Interviewer: What chemical problem does this site pose?

Designer: The target, an SgcJ/EcaC family oxidoreductase from Actinomadura, offers helices and loops where acidic and basic side chains lie among small nonpolar patches. Our antibody Fv has to match those charges while fitting the patches between them. All structures and binding changes here come from computation, not observation.

Interviewer: The target sequence is: MTDNETAVRDLFDQLCTAWADGDAEAFAALYADDATSISPMAFASGRDAVRDRMAGAFAGPFKGTRLHDEFHSVRFPSPTTALVTVRSVALRPGEEPASASGWLHATWVLGTDGDGWKVHAFHGCPEA

The starting Fv is: VH: EVQLVESGGGLVQPKGSLKLSCAASGFDFDSFIMNWVRQAPGKGLEWVARIKNEAQDYVTYYADSVKDRFTISRDDSQSMLYLQMNNLKTEDTAMYYCVRGSFFYWGQGTSVTVSS VL: DIQMTQSPASLSASVGETVTITCRASGNIRSRLAWFQQKQGKSPQLLVYNAANLADGVPSRFSGSGSGTQYSLKINSLQPEDFGSYYCQHEYNHRHTFGGGTKLEIK

Predicted structure:
Amino acid sequence: MTDNETAVRDLFDQLCTAWADGDAEAFAALYADDATSISPMAFASGRDAVRDRMAGAFAGPFKGTRLHDEFHSVRFPSPTTALVTVRSVALRPGEEPASASGWLHATWVLGTDGDGWKVHAFHGCPEA
Amino acid sequence: EVQLVESGGGLVQPKGSLKLSCAASGFDFDSFIMNWVRQAPGKGLEWVARIKNEAQDYVTYYADSVKDRFTISRDDSQSMLYLQMNNLKTEDTAMYYCVRGSFFYWGQGTSVTVSS
Amino acid sequence: DIQMTQSPASLSASVGETVTITCRASGNIRSRLAWFQQKQGKSPQLLVYNAANLADGVPSRFSGSGSGTQYSLKINSLQPEDFGSYYCQHEYNHRHTFGGGTKLEIK
């Protein structure tokens, strides 16, 4: 396993852990300062907007949930850019993926400038 | 513009009690998880306690060294974090820091000395 | 119950040198590691989070690396303002643990 593949997996583990903790600050810290996040619910521009959106979500629809990701692909178009495609769902306590609803297909654009990987863009699309 | 200002430190006898305060400003306090961290004179850093926000039911966590003696609490309407310290021991002597959830922002600390 | 071993405990170096401080975890911490700088008489300041991400405003001569159980903070071309104490920190089960610290002194 390459160092870049390990770093990407660790980043997603940290995203999932912050989500499970309801920790919007820790979640948003994994985003670049100027990152964008697009989902069916909202467009967030910048790390602070991502934090505020996730704080609201963790107080509401995502309270008590854990993020479940099923990876389709991890690609490196350059040594400093990763494209990650996933199928994701927020699982309620005790819920199993097989019976869950509200799945998204998502593309994550990750980048590094030598200091560590961060999310530069997220785009999620409802699964039909 | 984020500011965390601790107060309430001082000299206290063993088995005594003391309540520390931290006044927060420059951010939406009720959206953040908060911590206390301490540092004994000439020693390293020790995390003390953590409290989540209302969205996470104000769940608290404590270091084993202070569990059942210290209580972390918060008042979101006044943007205040607290640490109630009971049954104090000499090893609790330290500078106590108020720290925002992901440790990006630290207060300047308040000094607690537990001595006979 | 993850224990952190930070080394060295102290280090002497000259301005312009490159130094490396290490932190070893007793189990895999999956890059959940931060580095802090503390100058004498001051509060700690975050340098690196999530093993390799520089905090805003931290000079690029600082870098974090590592994975699994082994992590390092590297300081290239030391400046006078870099002398002080350094701590690693990790989170496990909502608890936070700091390493024992490294005092970086001017030679």
């Amino acid at each position: 396993m390459t160092d870049n593949e390990t770093a990407v997996r660790d980043l997603f583990d940290q995203l999932c852990t912050a989500w499970a903790d309801g920790d919007a600050e820790a979640f948003a810290a994994l985003y670049a300062d100027d990152a964008t996040s697009i989902s069916p619910m909202a467009f967030a521009s910048g790390r602070d907007a991502v934090r505020d959106r996730m704080a609201g979500a963790f107080a509401g629809p995502f309270k008590g949930t854990r993020l479940h990701d099923e990876f389709h692909s991890v690609r490196f178009p350059s040594p400093t850019t990763a494209l990650v495609t996933v199928r994701s769902v927020a699982l309620r306590p005790g819920e199993e993926p097989a019976s869950a609803s509200g799945w998204l297909h998502a593309t994550w654009v990750l980048g590094t400038d030598g200091d560590g990987w961060k999310v530069h863009a997220f785009h999620g699309c409802p699964e039909a | 513009e984020v500011q965390l200002v601790e107060s309430g430190g001082g000299l206290v006898q063993p088995k005594g009690s003391l309540k520390l305060s931290c006044a927060a400003s420059g951010f939406d306090f009720d959206s953040f998880i908060m911590n206390w961290v301490r540092q004994a004179p000439g020693k390293g850093l020790e995390w003390v306690a953590r409290i989540k926000n209302e969205a996470q039911d104000y769940v608290t966590y404590y270091a084993d060294s202070v569990k059942d003696r210290f209580t972390i609490s918060r008042d979101d309407s006044q943007s205040m974090l607290y640490l109630q310290m009971n049954n104090l021991k000499t090893e609790d002597t330290a500078m106590y820091y108020c720290v925002r959830g992901s440790f990006f922002y630290w207060g300047q600390g308040t000094s607690v000395t537990v001595s006979s | 119950d993850i224990q952190m071993t930070q080394s060295p405990a102290s280090l002497s170096a000259s301005v312009g040198e490159t130094v490396t401080i290490t932190c070893r975890a007793s189990g895999n911490i999956r890059s959940r590691l931060a580095w802090f700088q503390q100058k004498q008489g001051k509060s700690p300041q975050l340098l690196v989070y999530n093993a390799a991400n520089l905090a805003d405003g931290v000079p690029s001569r600082f870098s974090g690396s590592g994975s699994g159980t082994q992590y390092s903070l590297k300081i290239n071309s030391l400046q006078p303002e870099d002398f002080g104490s350094y701590y690693c920190q990790h989170e496990y089960n909502h608890r936070h643990t700091f390493g024992g610290g490294t005092k970086l002194e001017i030679k």

How do we tell their residues apart?

Designer: Binder residues carry HC for heavy chain or LC for light chain; unlabelled residues are the target's. Numbering runs sequentially along each chain, and each step is compared with the running best.

Interviewer: The first step is HC F32Y with LC N53L. HC F32, in CDR-H1, rests against E25 and R51; LC N53, in CDR-L2, against G116 and K118. What do the swaps do to binding?

Designer: They strengthen predicted binding, and this becomes the running best. The tyrosine keeps both contacts and hydrogen-bonds to R51, as HC S31 now does too. The leucine keeps the asparagine's partners, perhaps suiting the nonpolar stem of K118. Either swap could be responsible.

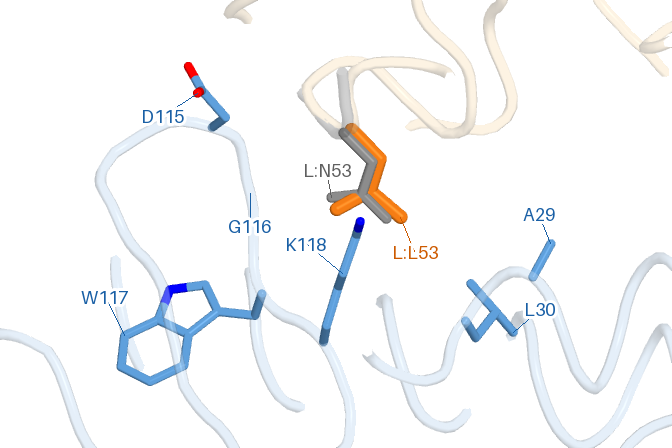
LC N53L near G116 and K118, with the old side chain gray, the new one orange and target residues blue. Throughout, dashed lines are the polar contacts of just the one model drawn; the text counts only contacts that most of the models share.

Interviewer: HC S31 hydrogen-bonds to R51, while the framework residue LC Y49 lies against A29 and bonds to its backbone. Does HC S31L with LC Y49L favour or disfavour binding?

Designer: It strongly disfavours predicted binding, and no reliable pose emerges. Both swaps remove a hydroxyl, so lost hydrogen bonds are a plausible cause.

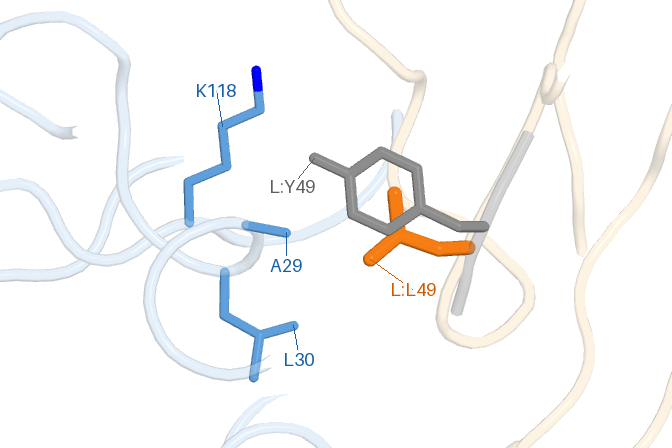
LC Y49L beside A29, L30 and K118.

Interviewer: LC R95, in CDR-L3, has no lasting contact with the target. Is LC R95Q harmful or helpful?

Designer: Helpful, the prediction says, so it joins the running best. The glutamine makes no steady contact either, but HC K52 and HC Q56 gain hydrogen bonds to the backbones of D21 and F58. The effect seems indirect, perhaps a change in how the loops settle.

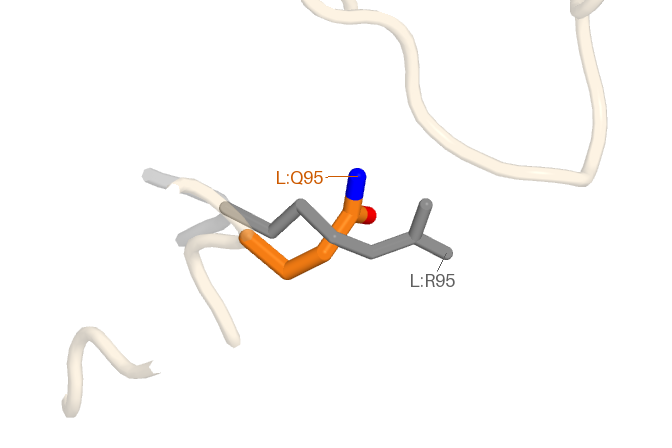
LC R95Q, with no target residue near enough to show.

Interviewer: LC R32, in CDR-L1, leans on T17, and LC N50, in CDR-L2, on Q14 and L30. Does the Fv bind better with LC R32W/N50P?

Designer: No, it is predicted to bind far worse, with no dependable placement. Tryptophan may crowd the target helix, or proline may distort CDR-L2.

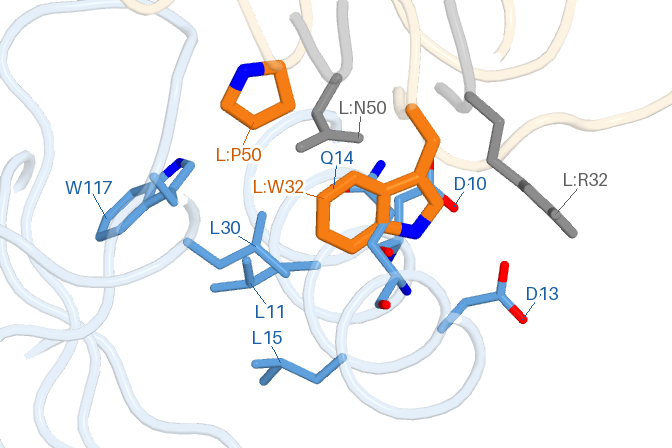
LC R32W/N50P laid onto the earlier pose, near D13, Q14 and L30.

Interviewer: HC Y32 contacts E25 and R51, and HC D57, in CDR-H2, forms a salt bridge with K63. What does HC Y32K/D57R do?

Designer: It sharply weakens predicted binding and leaves the pose uncertain. In the earlier arrangement, the new positive charges would face R51 and K63, so repulsion is a reasonable guess.

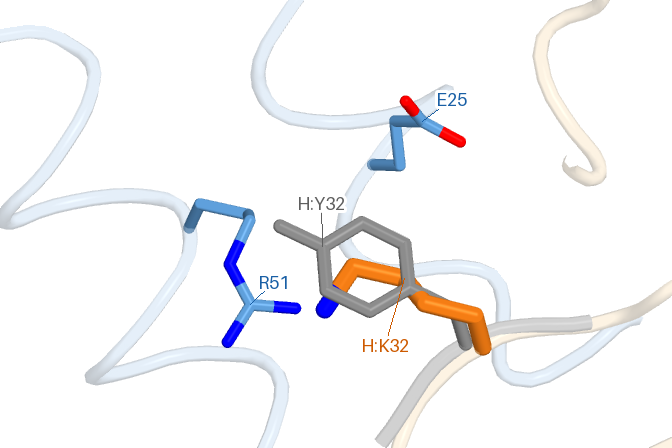
HC Y32K laid onto the earlier pose, beside E25 and R51.

Interviewer: Take HC Y32T/R50K, replacing that same tyrosine and the CDR-H2 arginine that pairs with D23. Is binding favoured or disfavoured?

Designer: Disfavoured, in the model. Threonine only grazes E25 and loses R51, while lysine fails to hold D23 despite keeping the charge. Reach and shape probably matter, though I cannot divide the cost between the swaps.

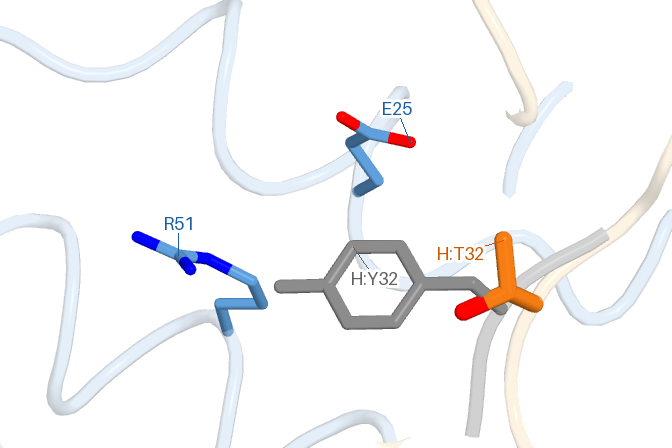
HC Y32T beside E25 and R51.

Interviewer: And HC Y32E alone, again giving up the ring against E25 and R51: harmful or helpful?

Designer: It is predicted to be harmful. The glutamate sits near the like charge of E25 without pairing with R51, and HC S31 loses a bond to R51. With lysine and threonine also appearing in weaker designs, I infer that this spot prefers an uncharged ring.

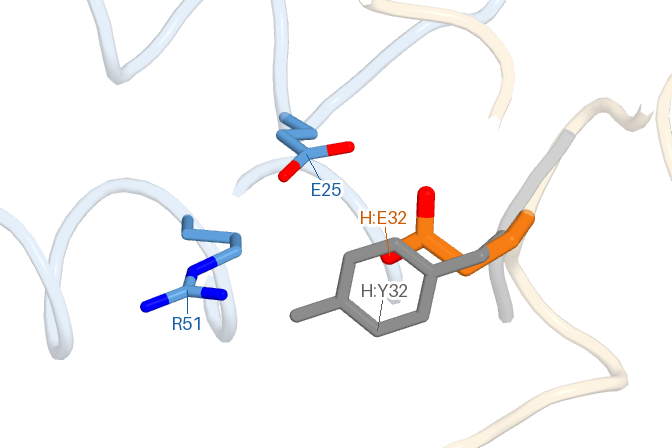
HC Y32E beside E25 and R51.

Interviewer: LC L53 now lies against G116, W117 and K118, while LC H96, in CDR-L3, has no steady partner. Is binding better with LC L53N/H96W?

Designer: No, the computed result is much worse. Asparagine merely brushes that patch, and tryptophan finds no partner. The bonds from HC R50 to D23 and HC K52 to D21 also vanish, suggesting that the added bulk may disturb neighbouring heavy-chain loops.

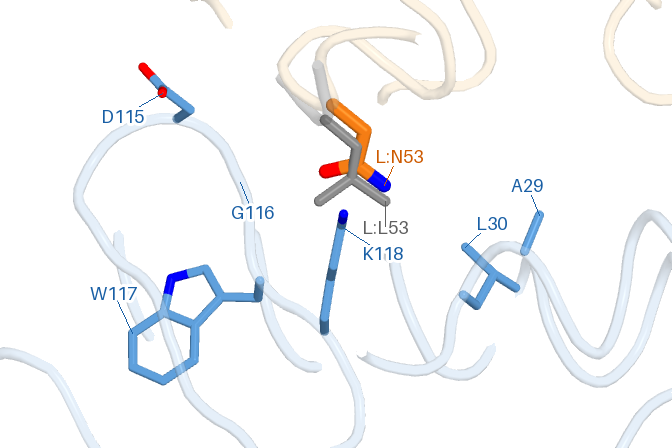
LC L53N near G116, W117 and K118.

Interviewer: Neither HC N53, in CDR-H2, nor LC L33, in CDR-L1, steadily touches the target. What does HC N53P with LC L33V do?

Designer: It strengthens predicted binding, and both swaps enter the running best. Contacts don't explain it: neither new residue engages the target, and a few contacts elsewhere fade. Proline might stiffen its loop, or valine might improve internal packing.

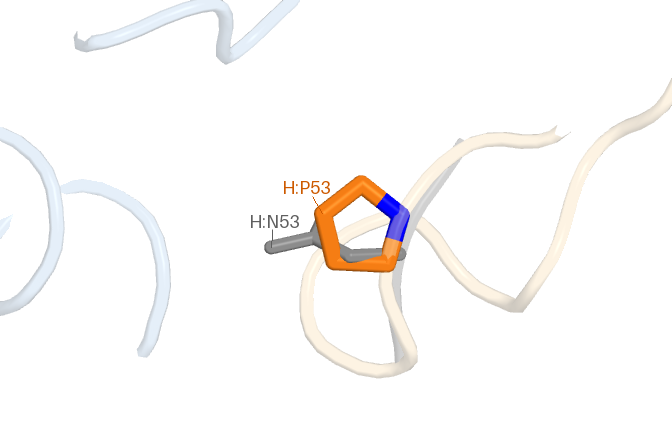
HC N53P, with no target residue within drawing range.

Interviewer: HC F104, in CDR-H3, rests on A29, and LC R32 by now only skims Q14 and T17. Does HC F104Y with LC R32Q favour binding or disfavour it?

Designer: The prediction is that it disfavours binding. Tyrosine loses A29, and glutamine remains as marginal as the arginine. The added hydroxyl may fit poorly, or the positive charge may have been useful near this acidic surface.

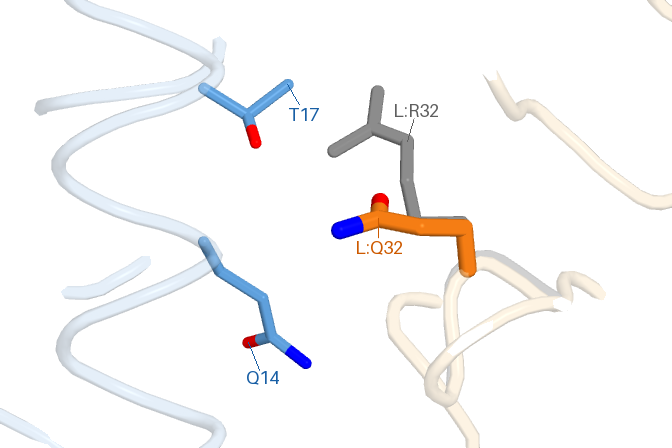
LC R32Q beside Q14 and T17.

Interviewer: HC S102, in CDR-H3, nestles against E25 and bonds to it through its own backbone. Is HC S102G harmful or helpful?

Designer: Neither; it is predicted to be roughly neutral, so serine stays. Glycine loses the packing but keeps the backbone bond, which is probably the more useful part.

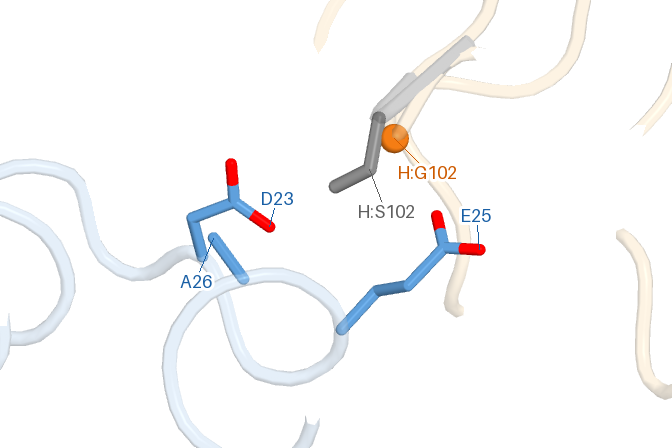
HC S102G near D23, E25 and A26.

Interviewer: Does HC S102A with LC A52Y bind better? It replaces that serine on E25 and a CDR-L2 alanine that grazes D115 and G116.

Designer: No, predicted binding is about the same, and neither swap is kept. The new alanine preserves both E25 contacts, again suggesting that the hydroxyl is dispensable. Tyrosine settles against D115, but HC K52 loses a salt bridge with D21, possibly offsetting any gain.

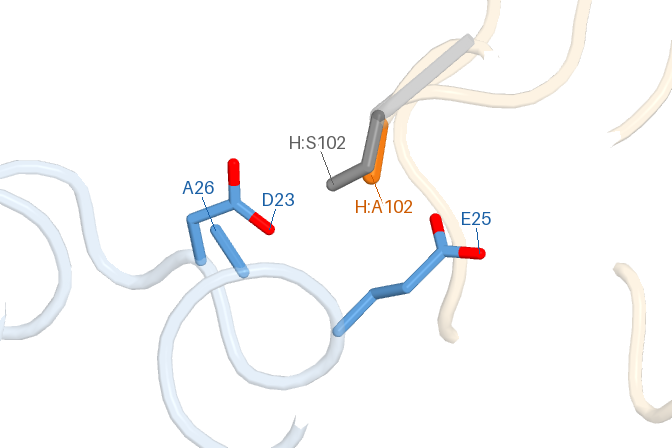
HC S102A near D23, E25 and A26.

Interviewer: LC R30, in CDR-L1, forms a salt bridge with D13, and LC L53 sits on G116 and K118. What does LC R30K/L53F do?

Designer: It greatly weakens modelled binding. Lysine loses D13 and makes a backbone hydrogen bond with Q14. Phenylalanine adds L30 and W117 as partners, so touching more residues guarantees nothing. The lost salt bridge or an oversized ring could be to blame.

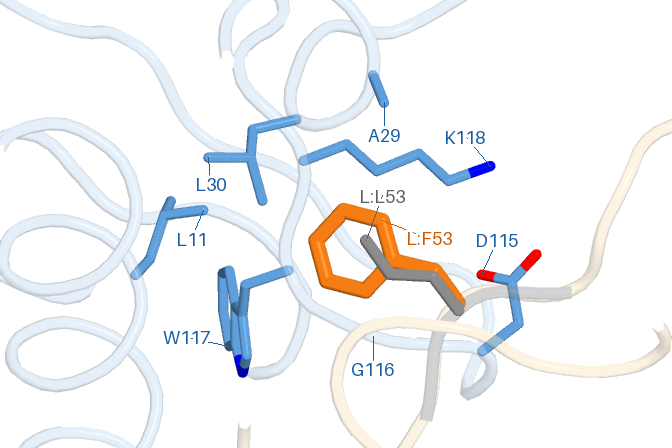
LC L53F among L30, G116, W117 and K118.

Interviewer: Consider HC F104L, at the A29 contact, with LC L54V, where a CDR-L2 leucine just brushes K118. Is that favourable or unfavourable?

Designer: Neither, by prediction, and the running best stands. Valine still brushes K118, while the new leucine loses A29. That contact therefore looks expendable, and its loss alone probably doesn't explain the earlier result with HC F104Y.

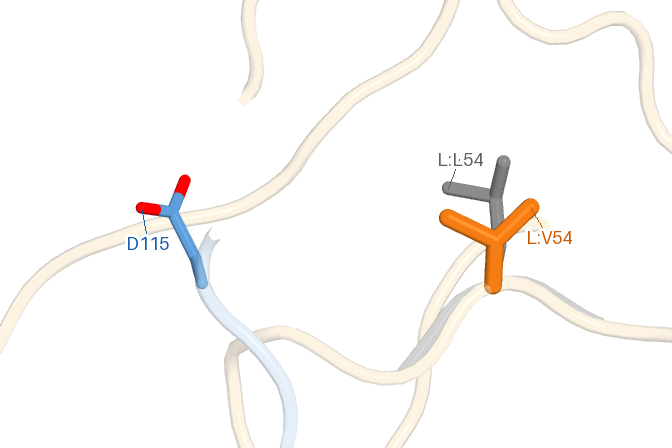
LC L54V near D115.

Interviewer: LC Y49 still lies on A29 and bonds to its backbone. Is LC Y49M harmful or helpful?

Designer: Very harmful, in the prediction. Methionine hardly reaches A29 and cannot donate that hydrogen bond. This swap comes alone, so it points to the tyrosine's ring and hydroxyl as an anchor, consistent with the earlier result involving leucine here.

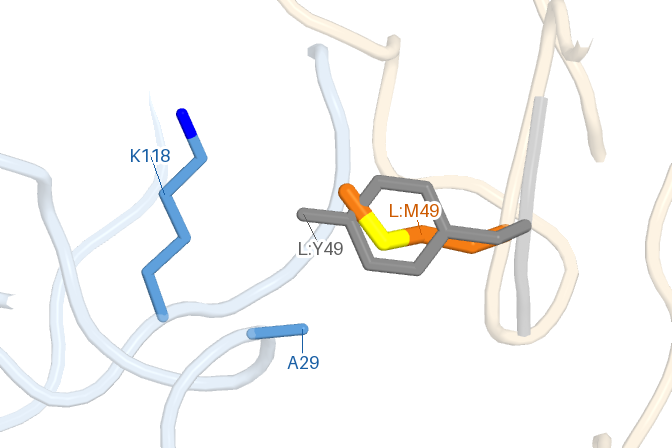
LC Y49M beside A29 and K118.

Interviewer: HC G101, in CDR-H3, makes only glancing contact with E25. Does the Fv bind better with HC G101T?

Designer: No, it is expected to bind worse. Threonine bonds to D23 and presses against D23 and E25, but neighbouring HC S102 loses both its packing and its backbone bond with E25. The branched side chain probably shifts the loop, trading away a better interaction.

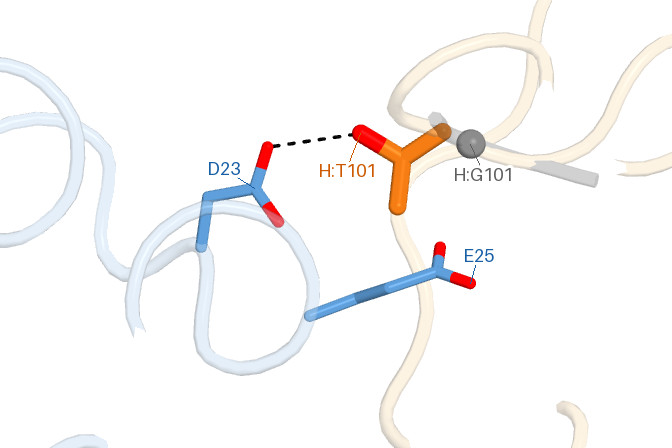
HC G101T beside D23 and E25.

Interviewer: HC S31 now only skims R51 and A55, while LC L53 rests on G116 and K118. What does HC S31Y with LC L53N do?

Designer: It weakens predicted binding. Tyrosine gains packing on A55, and asparagine keeps both partners, so the contacts give no clear reason. Both steps that restore this asparagine fare worse, hinting that leucine suits the patch, though neither isolates it.

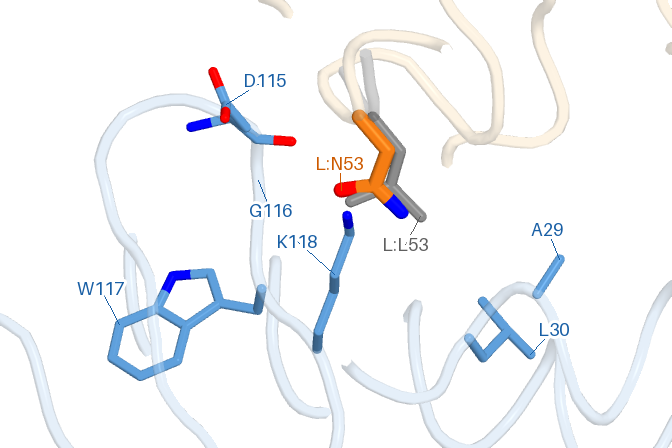
LC L53N near G116 and K118.

Interviewer: Which design comes out best overall?

Designer: The one carrying HC F32Y/N53P and LC L33V/N53L/R95Q. It has a confidently modelled interface and is predicted to bind far better than the start.

Its sequence is: VH: EVQLVESGGGLVQPKGSLKLSCAASGFDFDSYIMNWVRQAPGKGLEWVARIKPEAQDYVTYYADSVKDRFTISRDDSQSMLYLQMNNLKTEDTAMYYCVRGSFFYWGQGTSVTVSS VL: DIQMTQSPASLSASVGETVTITCRASGNIRSRVAWFQQKQGKSPQLLVYNAALLADGVPSRFSGSGSGTQYSLKINSLQPEDFGSYYCQHEYNHQHTFGGGTKLEIK

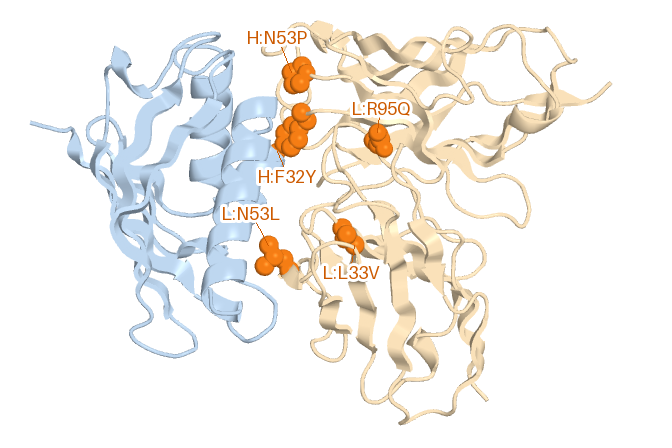
The final complex, with the target pale blue, the binder pale orange and side chains that differ from the start as orange spheres.

Interviewer: So what does this target want from a binder?

Designer: The predictions favour tyrosine at LC Y49, against A29 and its backbone, and at HC Y32, against E25 and R51. Single swaps support both. Less directly, they favour a medium-sized nonpolar side chain at LC L53, over G116 and K118.

Around these, the best model matches charges: HC R50 with D23, HC K52 with D21, HC R100 with E25, HC D57 with K63, LC R30 with D13 and LC D56 with R47. Not all are probed, but both lysine-for-arginine swaps lose their salt bridge.

In CDR-H3, the predictions favour keeping HC G101 and the backbone bond from HC 102 to E25, where serine, alanine or glycine serves. Positions without target contact also deserve attention, since three retained swaps sit at such places. The things to avoid are charge at HC 32, loss of either tyrosine, and added bulk that wins a new contact by displacing an established one.